The binder covers a surface made of a helix near the target's C-terminus and neighbouring strands and loops, where nonpolar side chains lie among charged ones. The target is a GFA family protein from unclassified Colwelliaceae. Every structure and binding effect described here comes from computation, not from laboratory measurement.

Target sequence: MNVTGQCQCGAIHYQIKGELLATLMCYCTECHKVSAGYGTMTVLIDQHDFHLTKGALKVWQRSSDSGNINRAYFCGDCGNRIYHQNPNKPDIIRLKTGTLANSANYTPKAHLWLKSAPDWVLIPKNTLTFQTQPLLADLLALIKER

Starting binder: SEARRRLEELIERLRRAETREEAAEIMEEMGEVAAKEMKSSRSMLVMRIAQSEMLDNFDEISREEMAEFWRFFFRVYLR

Predicted structure:
């Protein structure tokens, strides 16, 4: 059974054909700006499992001081971010979990960048927590172990 | 198993590697050995990510840390 999702206005529809590798919350300061809130919830997906089924995505990107590129794919009609990707390491995309159908069914397995989280944020017990973030391979292996 | 022993030998060689090129060659061989035993394309994807991250951060990740990761990785992804 494949998972589906859409942007807020419905101009973008997509389908995920494959396993969701991980569901995460990130509280870094860039994620504050992306959400206009306290963080973003994302699911990590093999890029080859994402399939656009309606519409076309607009692109915006930013380079960090380290040279990493964060490319955002979003709906041009309503602005809703669908996923982010580093084009130099394209195998994994970071899909915005709130755009998935039945998004309430997804719970984060890990919480990243607690160093930047507001003091009032409470983290459920029995989840992985990090003050910043681990290497991606470490994170994926730790989630698989649990 | 024979593959698991070979992977342990490669991990020990990685622990002693002095250059990025040496580490890359050893990890490429690990991938070849592991590909015969891995259960899914997901495992191989995670392995490629790890290799890329270790090489990109070669000066920041010690050879001992690399070896510890691979022992952990194969414990999780091989039976």

Mutations are always in the binder, and the residues they touch are the target's. Each candidate is compared with the parent sequence, the best design up to that point.

Q: What happens with isoleucine 49 to proline, alanine 50 to leucine and phenylalanine 72 to leucine?

A: In helix 3, Ile49 rests against Ile92, Leu136 and Ala137, while Ala50 grazes Ala137. In helix 4, Phe72 contacts Ala141, Leu142 and Glu145. Predicted binding is much weaker, and no reliable pose emerges. Proline may disrupt the helix, though any of the three could contribute.

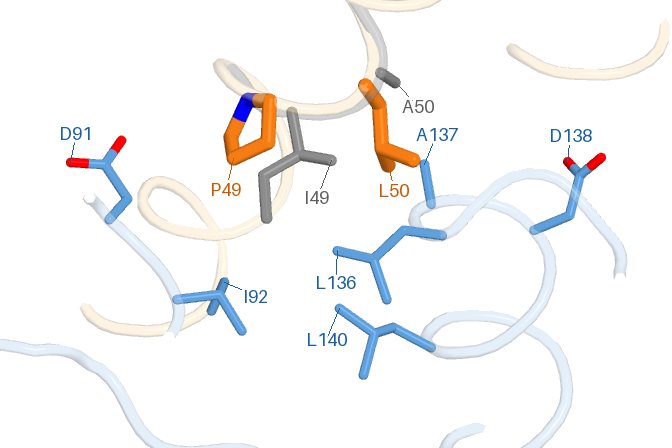
Isoleucine 49 to proline and alanine 50 to leucine, overlaid on the parent pose near Ile92, Leu136 and Ala137, with old side chains gray, new ones orange and target residues blue. Only one of the repeated predictions is pictured each time, with dashes for its possible hydrogen bonds; the text goes by what most predictions agree on, which may be fewer bonds.

Q: How does glutamate 53 to leucine fare?

A: Glu53, in helix 3, touches Leu135 and Leu136 and hydrogen-bonds to the backbone of Leu136 and Ala137. Computed binding drops sharply, leaving the pose uncertain. Leucine's side chain cannot form those hydrogen bonds, which probably anchor the binder.

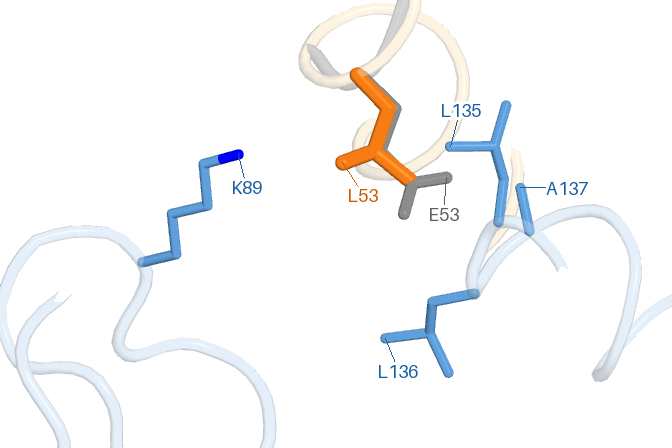
Glutamate 53 to leucine, overlaid on the parent pose near Leu135, Leu136 and Ala137.

Q: What about leucine 45 to phenylalanine?

A: Leu45, in helix 3, nestles against Asp46, Asp91 and Ile92. The candidate is expected to be a weaker binder. Its placement is unclear, but the rigid ring may be too bulky here.

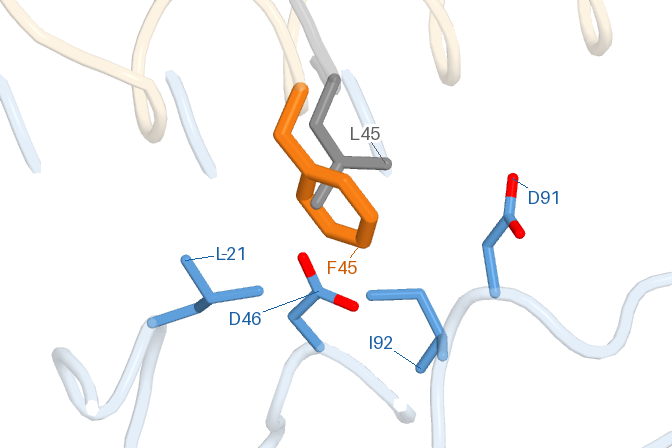
Leucine 45 to phenylalanine, near target Asp46, Asp91 and Ile92.

Q: What does tyrosine 77 to histidine do?

A: Tyr77, in helix 4, lies against Ala141 and Lys144. Predicted binding is reduced, with no dependable pose. A smaller, more polar ring may suit these neighbours less well.

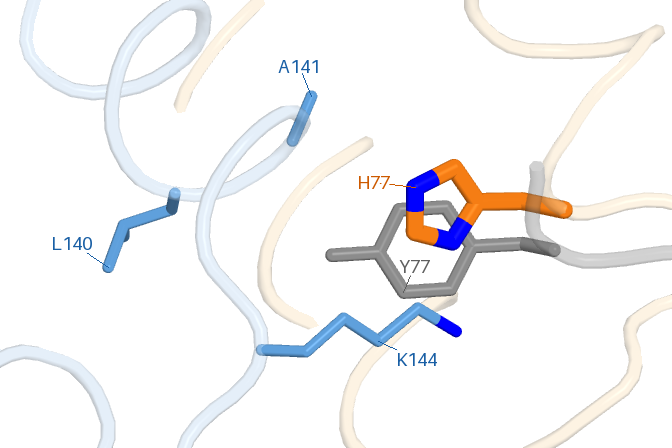
Tyrosine 77 to histidine, near Ala141 and Lys144.

Q: And alanine 50 to leucine on its own?

A: Ala50 only brushes Ala137. Predicted binding is far weaker, and the binder's position is unresolved. Light contact need not mean spare room: leucine probably crowds the target helix.

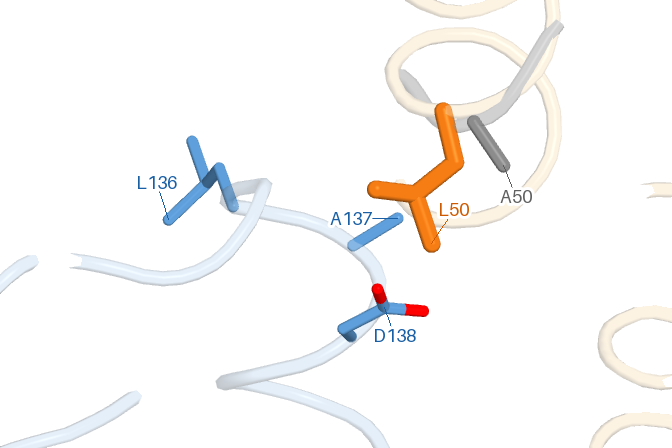
Alanine 50 to leucine, overlaid on the parent pose near Ala137.

Q: What follows from isoleucine 49 to leucine?

A: Ile49 sits against Ile92, Leu136 and Ala137. Computed binding goes down, without a trustworthy pose. The two side chains are equal in size, so shape probably matters here.

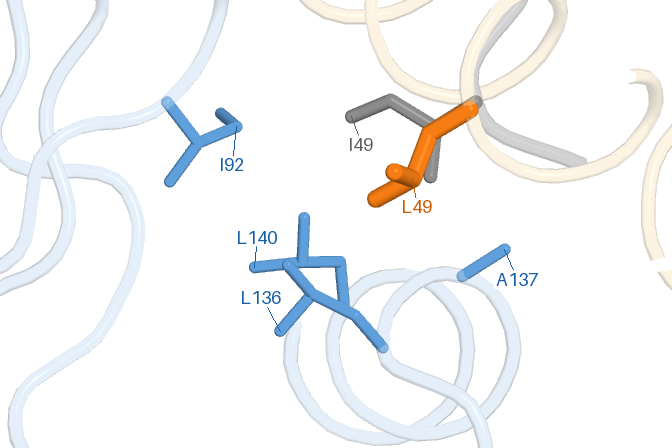
Isoleucine 49 to leucine, near Ile92, Leu136 and Ala137.

Q: How does tyrosine 77 to leucine compare?

A: The tyrosine contacts Ala141 and Lys144. Predicted binding is essentially unchanged, and the parent sequence stays. Leu77 makes no lasting contact, and the binder's Phe72 and Val76 lose some of theirs. However, its Arg42 gains hydrogen bonds to the backbone of Leu140 and Ile143, and its Ile61 reaches Leu135, perhaps compensating.

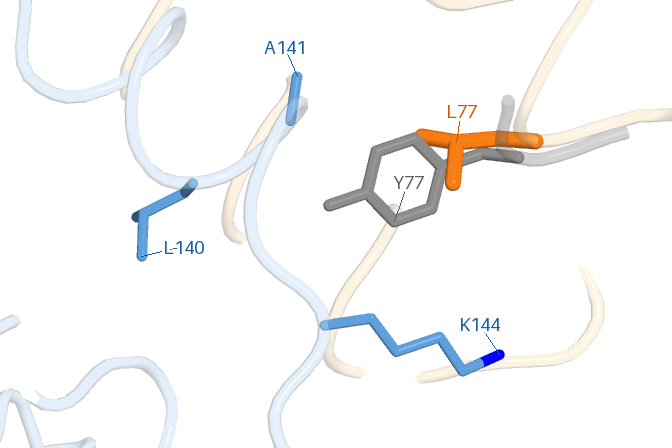
Tyrosine 77 to leucine, near Leu140, Ala141 and Lys144.

Q: What about glutamate 53 to histidine?

A: Glu53 hydrogen-bonds to the backbone of Leu136 and Ala137. Predicted binding is weaker and the pose uncertain. Histidine is polar, but probably cannot reproduce the geometry of a carboxylate accepting backbone hydrogen bonds.

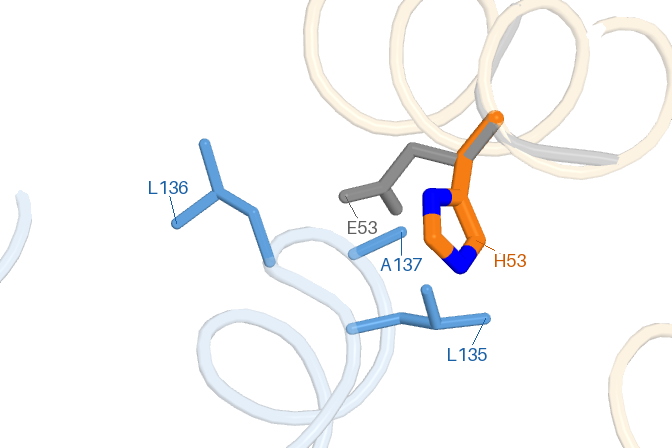
Glutamate 53 to histidine, overlaid on the parent pose near Leu136 and Ala137.

Q: What comes of arginine 42 to phenylalanine, serine 52 to alanine and tyrosine 77 to lysine?

A: In helix 3, Arg42 touches Leu21 and forms a salt bridge with Glu19, while Ser52 skims Lys89. Tyr77 meets Ala141 and Lys144. Computed binding falls steeply, with no clear pose. Lys77 might repel Lys144, but the three effects cannot be separated.

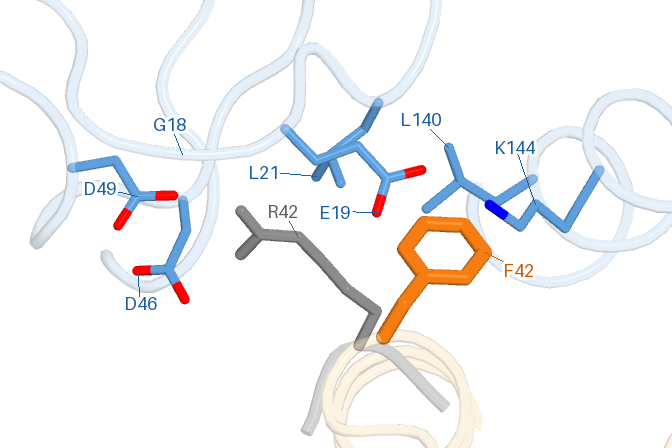
Arginine 42 to phenylalanine, near Glu19, Leu21 and Lys144.

Q: What does valine 46 to alanine do?

A: Val46, in helix 3, contacts Ala137 and Leu140. Predicted binding is much stronger, and this becomes the parent sequence. Ala46 has no steady contact, but the binder's Tyr77 and Arg79 gain hydrogen bonds to the backbone of Leu140 and Glu145, respectively. Removing bulk may let the binder settle more comfortably.

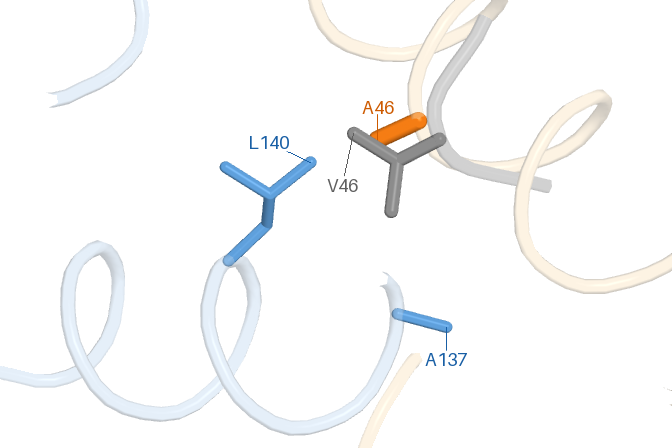
Valine 46 to alanine, near Ala137 and Leu140.

Q: How do isoleucine 49 to valine, valine 76 to glutamate and tyrosine 77 to arginine fare?

A: Ile49 touches Ile92 and Leu136, and Val76, in helix 4, touches Lys144 and Glu145. Tyr77 contacts Ala141, Lys144 and the Leu140 backbone. The candidate is expected to be a far weaker binder, and its pose is unreliable. Lost packing or like charges, Glu76 near Glu145 and Arg77 near Lys144, could be responsible.

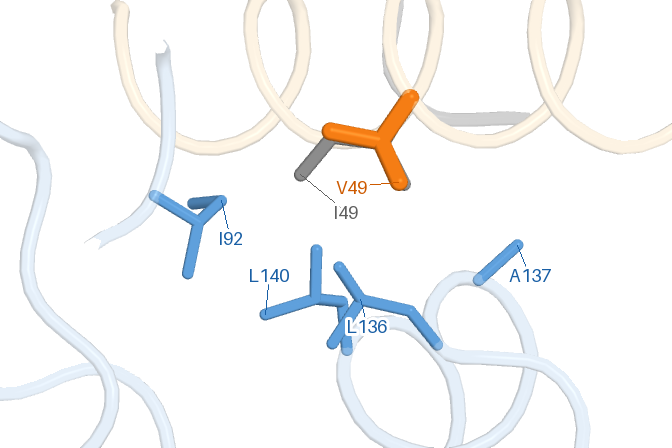
Isoleucine 49 to valine, near Ile92 and Leu136.

Q: What about arginine 48 to leucine, phenylalanine 69 to isoleucine and phenylalanine 72 to methionine?

A: Arg48, in helix 3, pairs with Asp91. In helix 4, Phe69 covers Ala137 and Asp138, and Phe72 covers Ala141, Leu142 and Glu145. Predicted binding is greatly reduced, with no settled pose. Losing a salt bridge and two rings together probably costs too much.

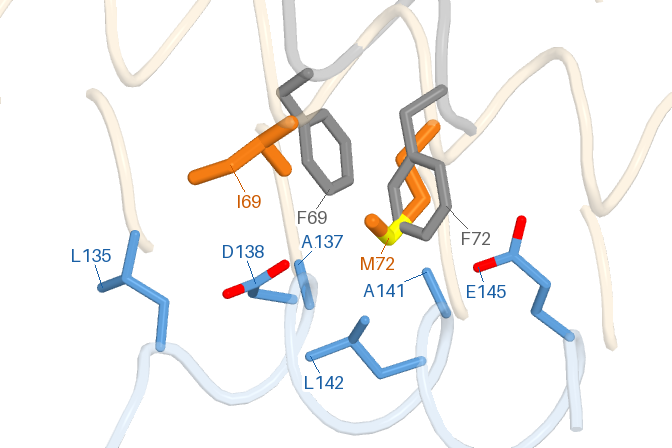
Phenylalanine 69 to isoleucine and phenylalanine 72 to methionine, near Ala137, Asp138, Ala141 and Leu142.

Q: What happens with arginine 42 to alanine?

A: Arg42 pairs with Glu19 and hydrogen-bonds to the Leu21 backbone, but also lies near the positive Lys144. Computed binding goes up, and the mutation is carried forward. Ala42 keeps only a contact with Glu19. Relief from charge repulsion may outweigh the lost bonds.

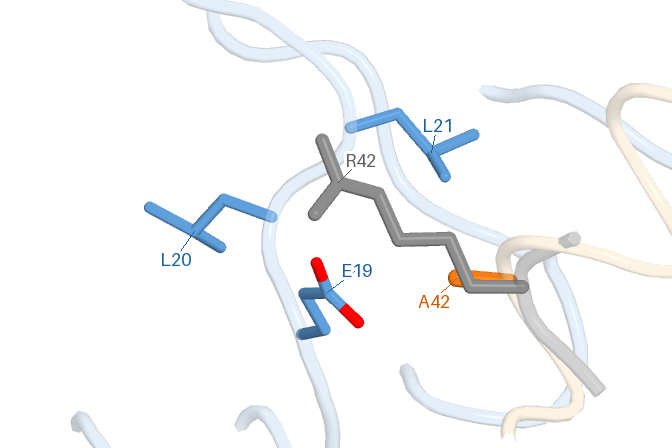
Arginine 42 to alanine, near Glu19 and Leu21.

Q: What follows from serine 43 to aspartate, phenylalanine 72 to glycine and tyrosine 77 to phenylalanine?

A: Ser43, in helix 3, has no regular partner. Phe72 meets Ala141, Leu142 and Glu145, and Tyr77 meets Ala141 and Lys144. Predicted binding is weaker. Asp43 forms a salt bridge with Lys144 and Phe77 keeps the tyrosine's contacts, but Gly72 loses its hold on the target. The missing ring is the likeliest cause, though it is not tested alone.

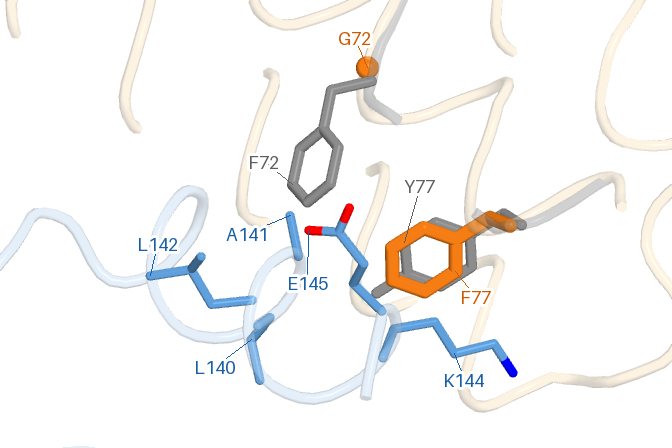
Phenylalanine 72 to glycine and tyrosine 77 to phenylalanine, near Ala141, Leu142, Lys144 and Glu145.

Q: How does isoleucine 49 to glutamine compare?

A: Ile49 lies against Ile92 and Leu136. Predicted binding is about the same, so isoleucine stays. Gln49 touches both residues too, suggesting that fit matters more here than being strictly nonpolar.

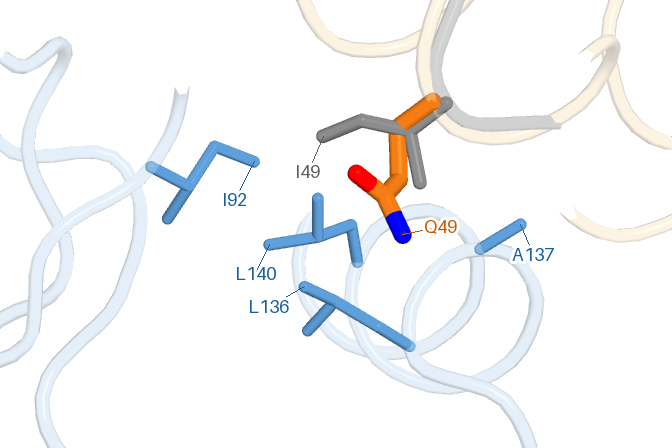
Isoleucine 49 to glutamine, near Ile92 and Leu136.

Q: What comes of lysine 36 to arginine, serine 43 to aspartate and methionine 54 to arginine?

A: Lys36, in helix 2, and Ser43 and Met54, in helix 3, all lack steady target contacts. Predicted binding is greatly improved, and all three mutations enter the parent sequence. Asp43 forms a salt bridge with Lys144 and Arg54 with Asp138, while Arg36 remains unengaged. The new charge pairs plausibly explain the gain, even with the binder's Glu53 now near Asp138, but their separate shares are unknown.

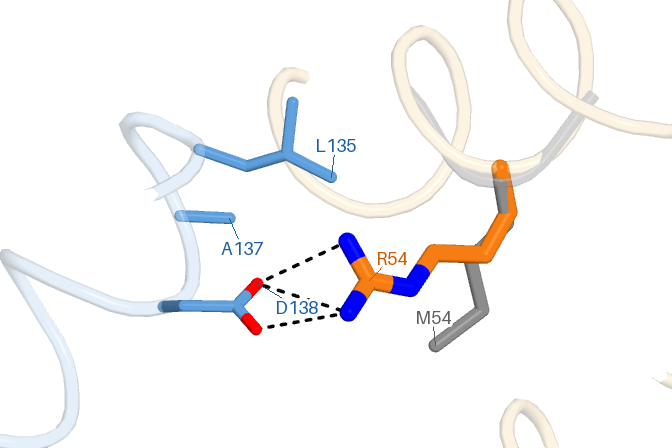
Methionine 54 to arginine, near Ala137 and Asp138.

Q: What about arginine 54 to threonine, phenylalanine 72 to histidine and tyrosine 77 to glutamate?

A: Arg54 pairs with Asp138, Phe72 touches Ala141, Leu142 and Glu145, and Tyr77 touches Ala141 and Lys144. Computed binding goes down sharply. His72 hydrogen-bonds to Glu145 and Glu77 pairs with Lys144, but they lose Leu142 and Ala141, respectively. Thr54 loses the salt bridge, and the binder's Ser52 and Arg75 lose bonds to Lys89 and Glu145. The new polar contacts apparently cannot repay these losses.

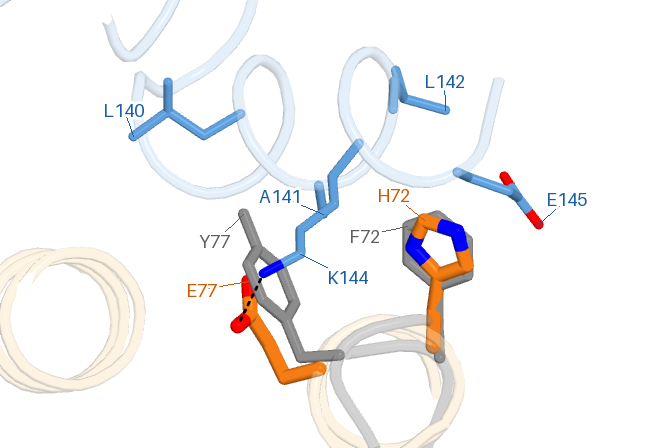
Phenylalanine 72 to histidine and tyrosine 77 to glutamate, near Ala141, Leu142, Lys144 and Glu145.

The best design overall combines lysine 36 to arginine, arginine 42 to alanine, serine 43 to aspartate, valine 46 to alanine and methionine 54 to arginine. It is expected to be a much stronger binder than the starting design.

Final binder: SEARRRLEELIERLRRAETREEAAEIMEEMGEVAAREMKSSADMLAMRIAQSERLDNFDEISREEMAEFWRFFFRVYLR

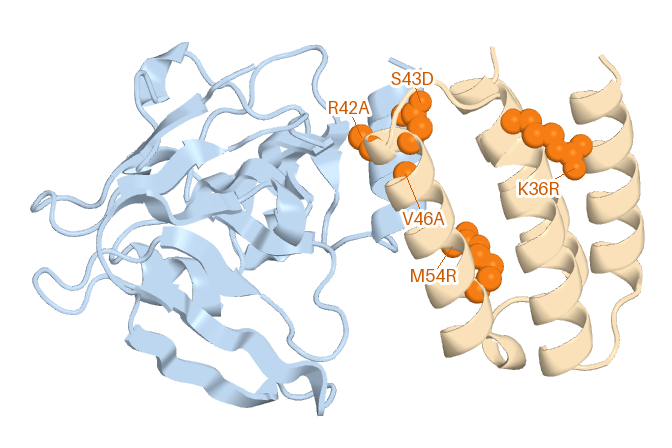
The final complex, with the target pale blue, the binder pale orange and side chains that differ from the start as orange spheres.

Against this target, the predictions favor a closely fitted helix 3: leucine at binder position 45, isoleucine or glutamine at 49, alanine at 42, 46 and 50, and glutamate at 53 to hold the backbone of Leu136 and Ala137. They favor keeping Phe69 and Phe72 against the target helix, although these change only alongside other mutations. Position 77 tolerates tyrosine or leucine better than histidine. Around this core, they favor opposite charges, with the binder's Asp43, Arg54, Asp56 and Arg75 facing the target's Lys144, Asp138, Lys89 and Glu145, respectively. They argue against extra bulk at 45, 46 or 50, replacing Glu53 and, more tentatively, positive charge beside Lys144.